The surface this binder covers is mostly helical. Exposed tryptophans and histidines lie among charged side chains, with loops at either end of the patch. It belongs to the putative metal-dependent hydrolase F7732_14170, and the binder is a 67-residue miniprotein that lays two helices across it.

Target sequence: MNLQYPIGKFQHPGKITAEHVNSWIDDIKNLPNRLQQLVGTLSEEQLDTAYRDGGWTVRQVVHHIADSHMNAYIRFKWALTEDQPVIKAYHEAKWAELPDTKMPIGVSISLISALHERWTYLLQNLDDDNLKVIFIHPDSGEVTLEENIGRYAWHGEHHLAHIQALCSRMDWL

Starting binder sequence: QSLAALLDFEESYERMESYFEYEKERLEEKEENGEEVSEASKKFLKEMEEDVEEEEEDLEEAIAKFR

A model of the two together, with the target as the first chain:
């Protein structure tokens, strides 16, 4: 039976603990290096391979992470500086088809790295009251900052896992 | 088929499983306390579950190829 959590199972169900938040912040902090290690040596042909039938190419996924996490970072700052702001959702599928998603991935890897450095510095300095602050997503409603930290730790892993699975199926690494 | 890549894949799977199990327990606790769980939250949990299942299958295949 595998462990359910990176830091072990915690017996306070339904509560987001400081240990969970810290673990998620670490996951966000480490994502850029893990992404670089995974995709940094892939060829142009490999980068332009869809991670599954009908899915995005690896190149699109890398640029999407940059787009998505820029939006996330800004939403954190809005939530901390405005009163329960309503954020604007974006059309991620349409963004993934814009011309800049055809660029070499190095530009987005650099952007993600710098963005995550600022982002996790901000997150590491939030107190308990800050973590309970919300923003309002037009599709999903109220989202607390502590909940959103966990969602973006997952989001980074979600995309990394798809690329890892592709690399494994194709025997690239 | 490097061993390092396989270990990274295994670690990724464990993180994904952990995120899913934690979110599942959180939403179950909300329901037990009489709190409403949005359809968006249920859809999110389903997406996490599907990811874990897909990654588990891919990891098992990767392990088999390595050996």
């Amino acid at each position: 039976m595998n462990l359910q959590y990176p830091i072990g199972k915690f017996q306070h169900p339904g509560k987001i603990t400081a240990e969970h938040v810290n673990s998620w912040i670490d996951d966000i902090k480490n994502l850029p290096n893990r992404l670089q290690q995974l995709v940094g040596t892939l060829s142009e042909e490999q980068l332009d391979t869809a991670y599954r039938d009908g899915g995005w190419t690896v190149r699109q996924v890398v640029h999407h992470i940059a787009d998505s996490h820029m939006n996330a970072y800004i939403r954190f700052k809005w939530a901390l500086t405005e009163d329960q702001p309503v954020i604007k959702a974006y059309h991620e599928a349409k963004w993934a088809e814009l011309p800049d998603t055809k660029m070499p991935i190095g530009v987005s890897i650099s952007l993600i790295s710098a963005l995550h450095e600022r982002w996790t510095y901000l997150l590491q300095n939030l107190d308990d009251d800050n973590l309970k602050v919300i923003f309002i997503h037009p599709d999903s409603g109220e989202v607390t900052l502590e909940e959103n930290i966990g969602r973006y730790a997952w989001h980074g892993e979600h995309h990394l896992a798809h690329i890892q699975a592709l690399c494994s199926r194709m025997d690239w690494l | 088929q490097s061993l390092a890549a396989l270990l990274d894949f295994e670690e990724s799977y464990e993180r994904m499983e952990s995120y899913f199990e934690y979110e599942k327990e959180r939403l179950e606790e909300k329901e037990e306390n009489g709190e409403e769980v949005s359809e968006a939250s249920k859809k999110f949990l389903k997406e996490m579950e599907e990811d874990v299942e897909e990654e588990e299958e891919d990891l098992e295949e990767a392990i088999a190829k390595f050996r």

All structures and outcomes described here are predictions from a structural model, plausible but not verified by experiment. Each step makes one mutation in the parent, meaning the best binder so far, and is judged against that parent.

## Step 1: S2T

What does S2T do in the loop at the binder's N-terminus?

Result: The calculation is indifferent, and the parent stays. S2 makes a backbone-to-backbone hydrogen bond with target L173, whereas threonine only grazes that residue. Binder R26 also loses contact with target I16. Neither interaction appears to count for much.

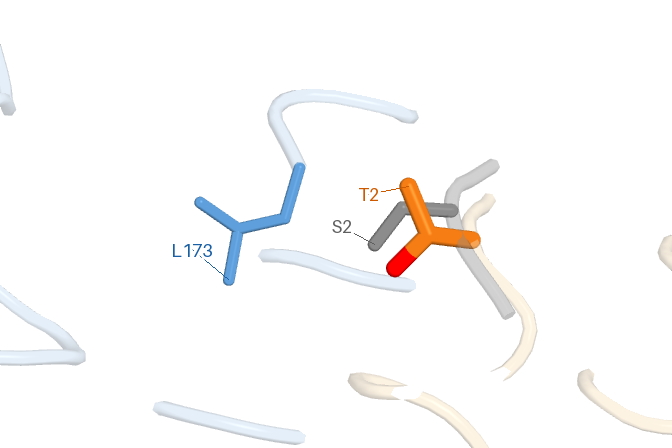
S2T beside target L173, with the old side chain in gray, the new one in orange and the target in blue. Throughout, dashed lines are the polar contacts of just the one model drawn; only those that persist from model to model count as bonds in the text.

## Step 2: S18T

How does the same substitution fare in helix 1, as S18T?

Result: It is expected to hurt. S18 rests against target P6, but threonine finds no lasting contact, and binder R26 again leaves target I16. Threonine's branched side chain is generally less comfortable in a helix, which may contribute.

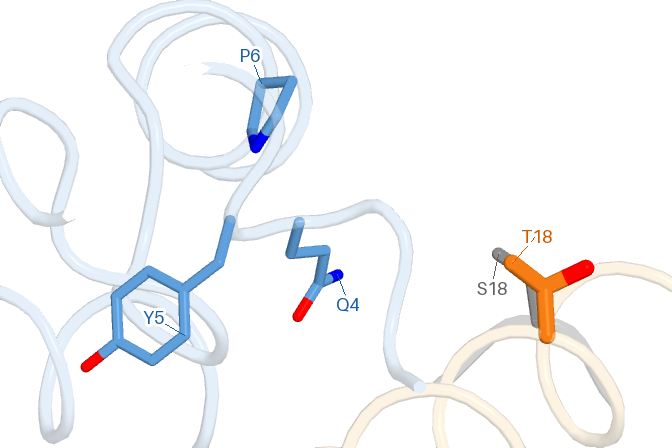
S18T with target Q4, Y5 and P6.

## Step 3: S12H

What happens when S12H replaces a small hydroxyl side chain in helix 1 with a polar ring?

Result: The calculation disfavors it. S12 hydrogen-bonds to target E157 and Q164. Histidine keeps the first bond and lies against target L160, A161 and Q164, but no longer bonds to Q164. The added contact apparently does not repay the loss of serine's compact polar fit.

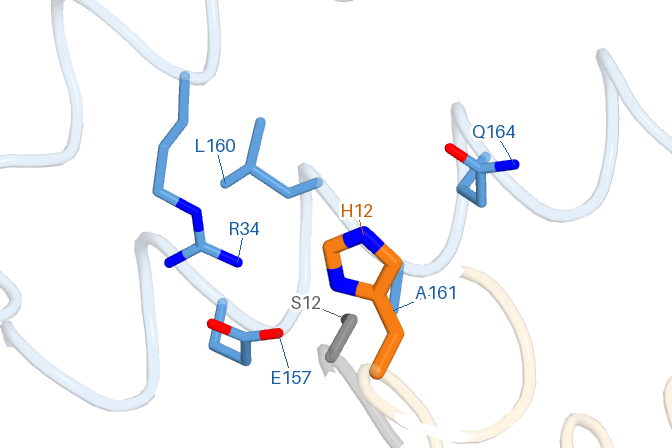
S12H among target R34, E157, L160, A161 and Q164.

## Step 4: Y19T

Does Y19T, which shortens an aromatic side chain in helix 1, help or hurt?

Result: This mutation is expected to hurt. Y19 touches target W24, A153, W154 and E157 and hydrogen-bonds to target D27. Threonine reaches only W154. Although binder S12 and K65 gain polar contacts, these seem unable to replace a ring that spans both tryptophans.

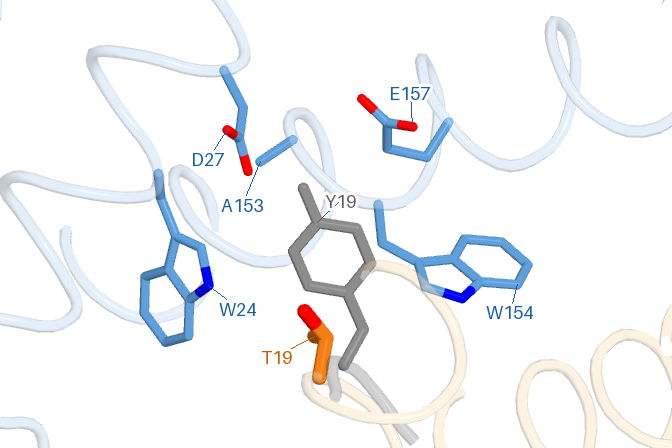
Y19T with target W24, D27, A153, W154 and E157.

## Step 5: Y22L

One turn along helix 1 sits another tyrosine. What does Y22L do?

Result: It is favored by the calculation and becomes the parent. Y22 hydrogen-bonds to the backbone of target K15 and I16 and leans on I16, H20 and W24. Leucine gives up those bonds, keeps H20 and W24, and picks up target G14. A compact nonpolar group may suit this spot better, and hydrogen bonds can be worth little when water could supply them instead.

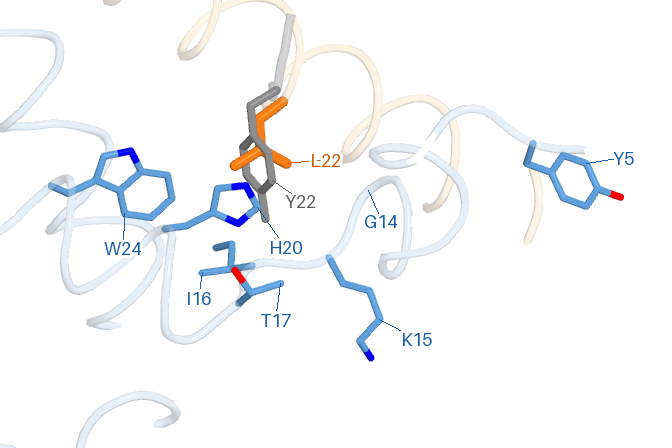
Y22L near target G14, K15, I16, H20 and W24.

## Step 6: K65E

What follows when K65E reverses a charge near the end of helix 2?

Result: The reversal is disfavored. In the parent, K65 forms a salt bridge with target D171 and hydrogen-bonds to the backbone of target S168 and R169. Glutamate merely brushes S168. An acid cannot pair with aspartate or donate to backbone carbonyls as lysine does, which probably explains the loss.

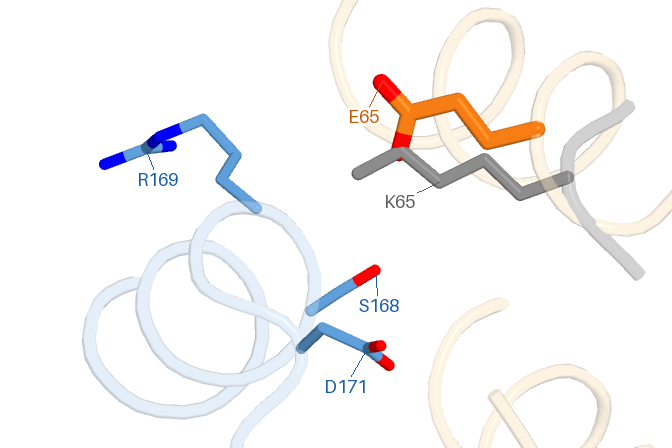
K65E beside target S168, R169 and D171.

## Step 7: S12H with L22

How does S12H fare now that the parent carries Y22L?

Result: Here it is strongly disfavored. Histidine hydrogen-bonds to target R34 and E157 and presses on L160, A161 and Q164, again dropping serine's bond to Q164. More contact evidently need not mean a better fit. The contacts do not explain why the penalty is larger in this parent.

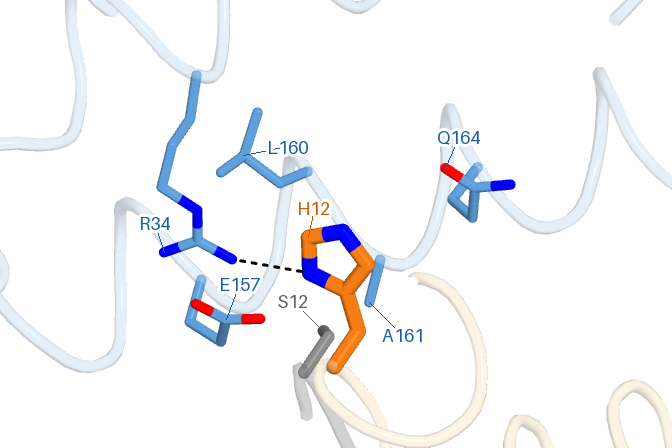
S12H in the L22 parent, with target R34, E157, L160, A161 and Q164.

## Step 8: D51H

In the middle of helix 2, what does D51H change?

Result: It is expected to hurt badly. D51 hydrogen-bonds to target H158. Histidine bonds to and lies against both target H158 and H162, while binder E47 loses contact with target W154. A small carboxylate may be a better partner for these two histidines than another imidazole ring.

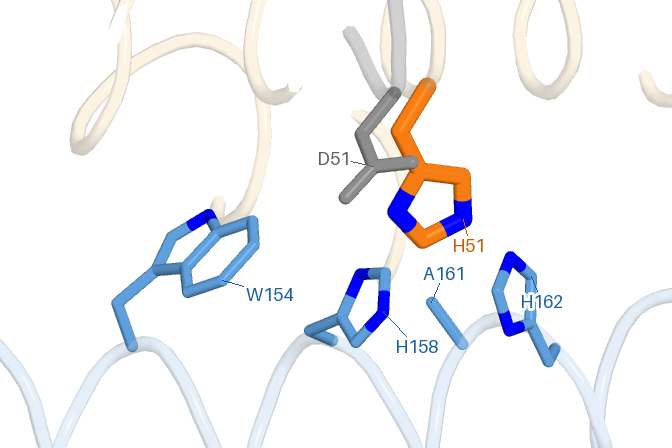
D51H facing target W154, H158, A161 and H162.

## Step 9: R15K

Does it matter which basic residue helix 1 presents, as in R15K?

Result: Lysine is expected to help, and the parent now carries R15K and Y22L. Like arginine, it forms salt bridges with target D27 and E157 and sits near the positive target R34. It also rests against D27.

Elsewhere, binder D8 gains a salt bridge with target R34 and a hydrogen bond to target Q164, and binder S2 bonds to the backbone of target L173. The benefit may come partly from these neighboring adjustments.

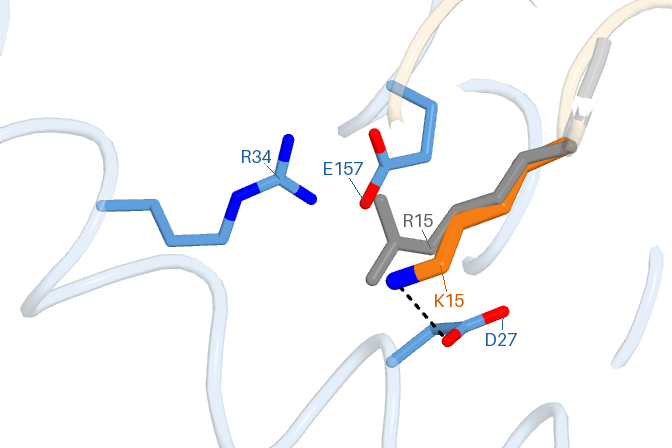
R15K with target D27, R34 and E157.

## Step 10: Y19N

What if Y19N puts a small amide in the middle of helix 1?

Result: The calculation strongly disfavors it. Asparagine hydrogen-bonds to target W24 and touches W154, but lacks tyrosine's broad coverage and its bond to target D27. Salt bridges from binder E11 to target R34 and from binder K65 to target D171 also disappear. As with threonine, the side chain seems too small for this aromatic surface.

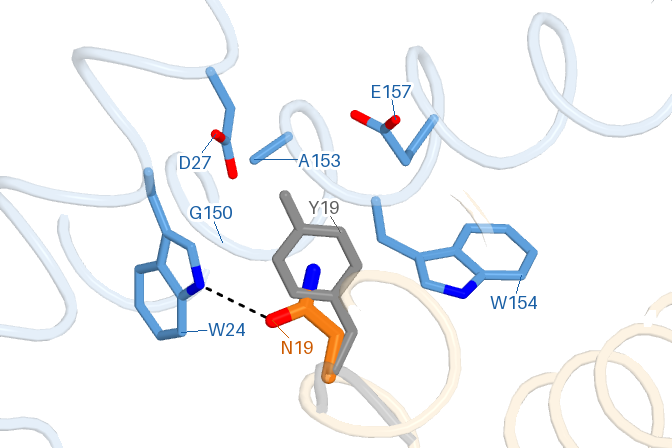
Y19N among target W24, D27, G150, A153, W154 and E157.

## Step 11: D51L

How does helix 2 respond to D51L, which swaps an acid for a nonpolar side chain of similar shape?

Result: This is expected to do considerable harm. Leucine contacts target W154 but cannot make aspartate's hydrogen bond to target H158, and binder F44 comes away from target R151. Together with D51H, this suggests a preference for the carboxylate itself.

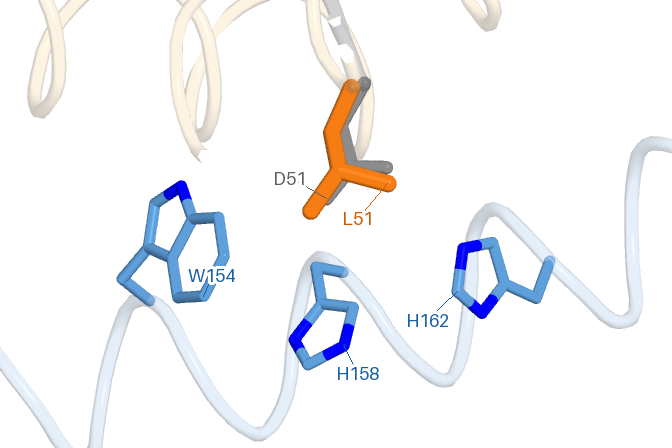
D51L near target W154, H158 and H162.

## Step 12: D58E

What is the effect of D58E, which lengthens an acid in helix 2 by one methylene?

Result: The calculation favors it, so it joins R15K and Y22L in the parent. Glutamate keeps aspartate's contact with target A165 and salt bridge with target R169, and now also lies along R169. Its extra reach plausibly improves the pairing.

Meanwhile, binder F9 gains target A161. Binder Y19 gains target G150 and R151 while losing A153 and its bond to D27, and binder K15 loses its bridge to target E157.

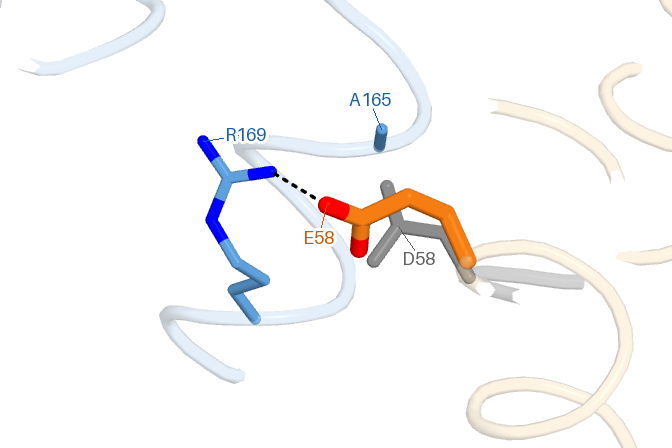
D58E beside target A165 and R169.

## Step 13: E58F

At the same position, what does the aromatic ring of E58F do?

Result: It is heavily disfavored. Phenylalanine retains target A165 but loses both the packing and the salt bridge with target R169. Binder D8 also loses polar contacts with target R34 and Q164. Length alone seems insufficient here without the negative charge.

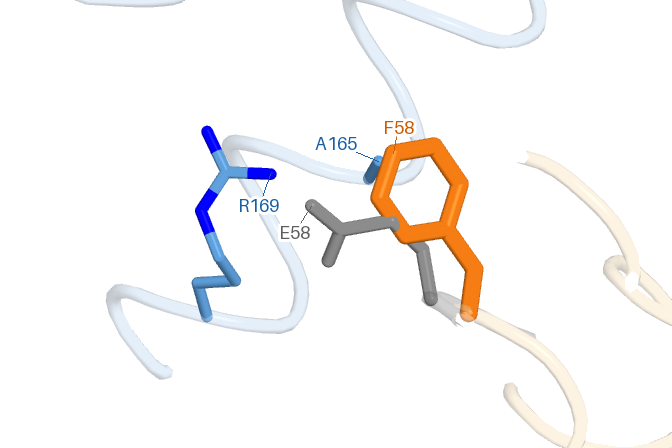
E58F beside target A165 and R169.

## Step 14: E11G

What happens when E11G removes a side chain from helix 1?

Result: The removal is expected to hurt. E11 lies against target R34 and forms a salt bridge with it, whereas glycine makes no stable contact. Binder D8 loses its own bridge to R34 too. Lost charge pairing and glycine's tendency to loosen helices could both contribute.

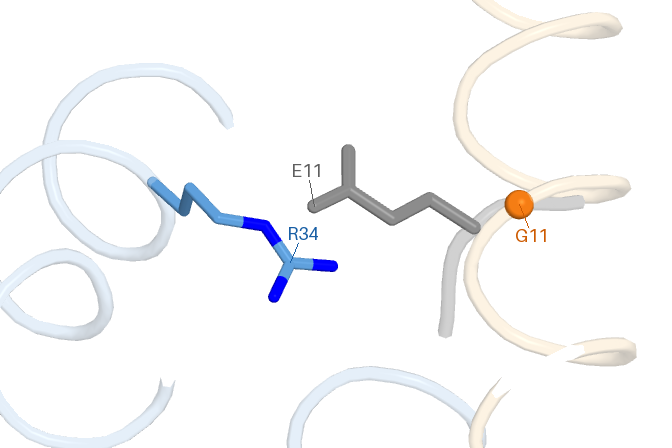
E11G next to target R34.

## Step 15: S12Y

How does S12Y fare, keeping a hydroxyl but mounting it on a large ring?

Result: The calculation disfavors it by a wide margin. In this parent, S12 hydrogen-bonds to target R34, E157 and Q164. Tyrosine touches target R34, L160, A161 and Q164 but makes none of those bonds, and binder D8 loses its bridge to R34. The hydroxyl is probably held too far out to stand in for serine's.

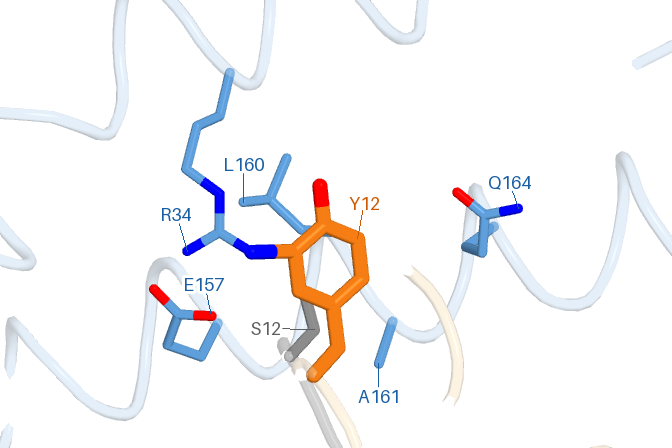
S12Y among target R34, E157, L160, A161 and Q164.

## Step 16: L22N

What does L22N do by making this helix 1 position polar at roughly the same size?

Result: It is expected to hurt a great deal. L22 sits against target G14, H20 and W24, while asparagine only skims the last two. Binder F9 also loses target A161. An amide is costly to strip of water, so this patch likely prefers a nonpolar partner.

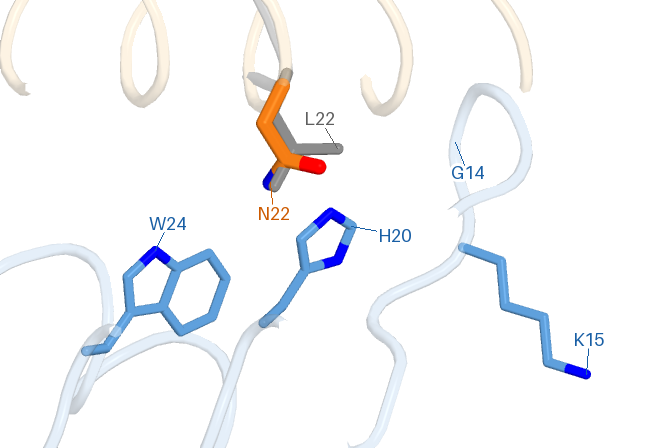
L22N with target G14, K15, H20 and W24.

## Step 17: S12M

And what of S12M, which brings a flexible, nonpolar side chain?

Result: Methionine is strongly disfavored. It spreads over target E157, L160, A161 and Q164 without any of serine's hydrogen bonds, and binder D8 again loses its bridge to target R34. Every replacement tried here is larger than serine and lacks its bond to Q164, so size and bonding may both matter.

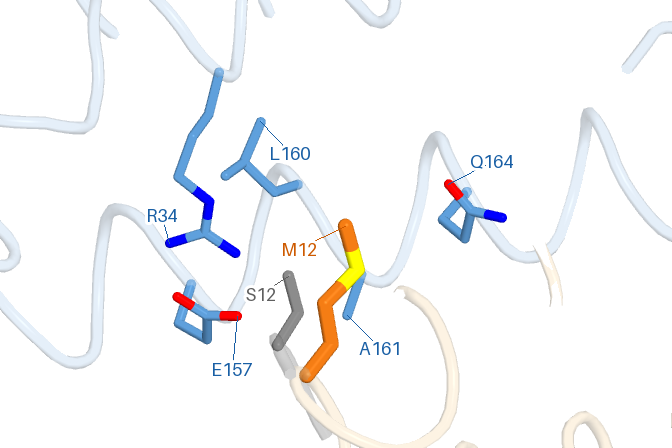
S12M among target R34, E157, L160, A161 and Q164.

## Step 18: M48L

What comes of M48L, an exchange of nonpolar side chains in helix 2?

Result: It is expected to make little difference, and the parent keeps M48. Both residues rest on target W154, which seems to accept either shape.

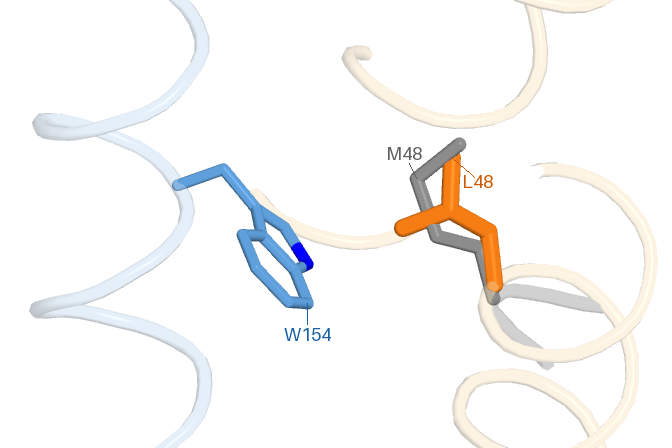
M48L against target W154.

## The resulting design

The best design overall carries R15K, Y22L and D58E. The calculation strongly favors it over the starting binder and predicts its interface with confidence.

Final binder sequence: QSLAALLDFEESYEKMESYFELEKERLEEKEENGEEVSEASKKFLKEMEEDVEEEEEELEEAIAKFR

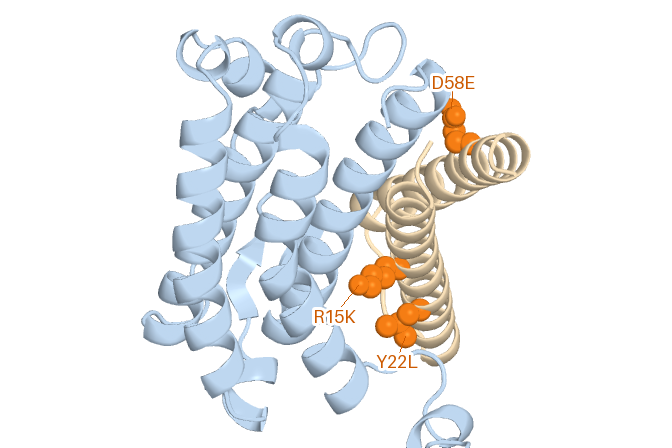
The whole final complex, with the target in pale blue, the binder in pale orange and the side chains that differ from the start as orange spheres.

## What this target wants

At the center, the predictions favor covering target W24 and W154 with aromatic and nonpolar side chains. Binder Y19 spans both, and small polar replacements are disfavored. At binder position 22, leucine is preferred to tyrosine and strongly preferred to asparagine. Binder M16, F44 and M48 also cover W154. Leucine serves about as well at 48, while the other two positions are untested.

Around this center, the predictions favor matched charges. On the binder, that means glutamate at 11 for target R34, lysine rather than arginine at 15 for target D27, glutamate rather than aspartate at 58 for target R169, and lysine at 65 for target D171.

Two small polar binder residues appear especially hard to replace: S12, bonding to target R34, E157 and Q164, and D51, facing target H158 and H162. The predictions favor keeping both, along with binder S18. They argue against adding bulk at 12, giving up the acids at 11, 51 and 58, or reversing the charge at 65, even where a replacement touches more of the target.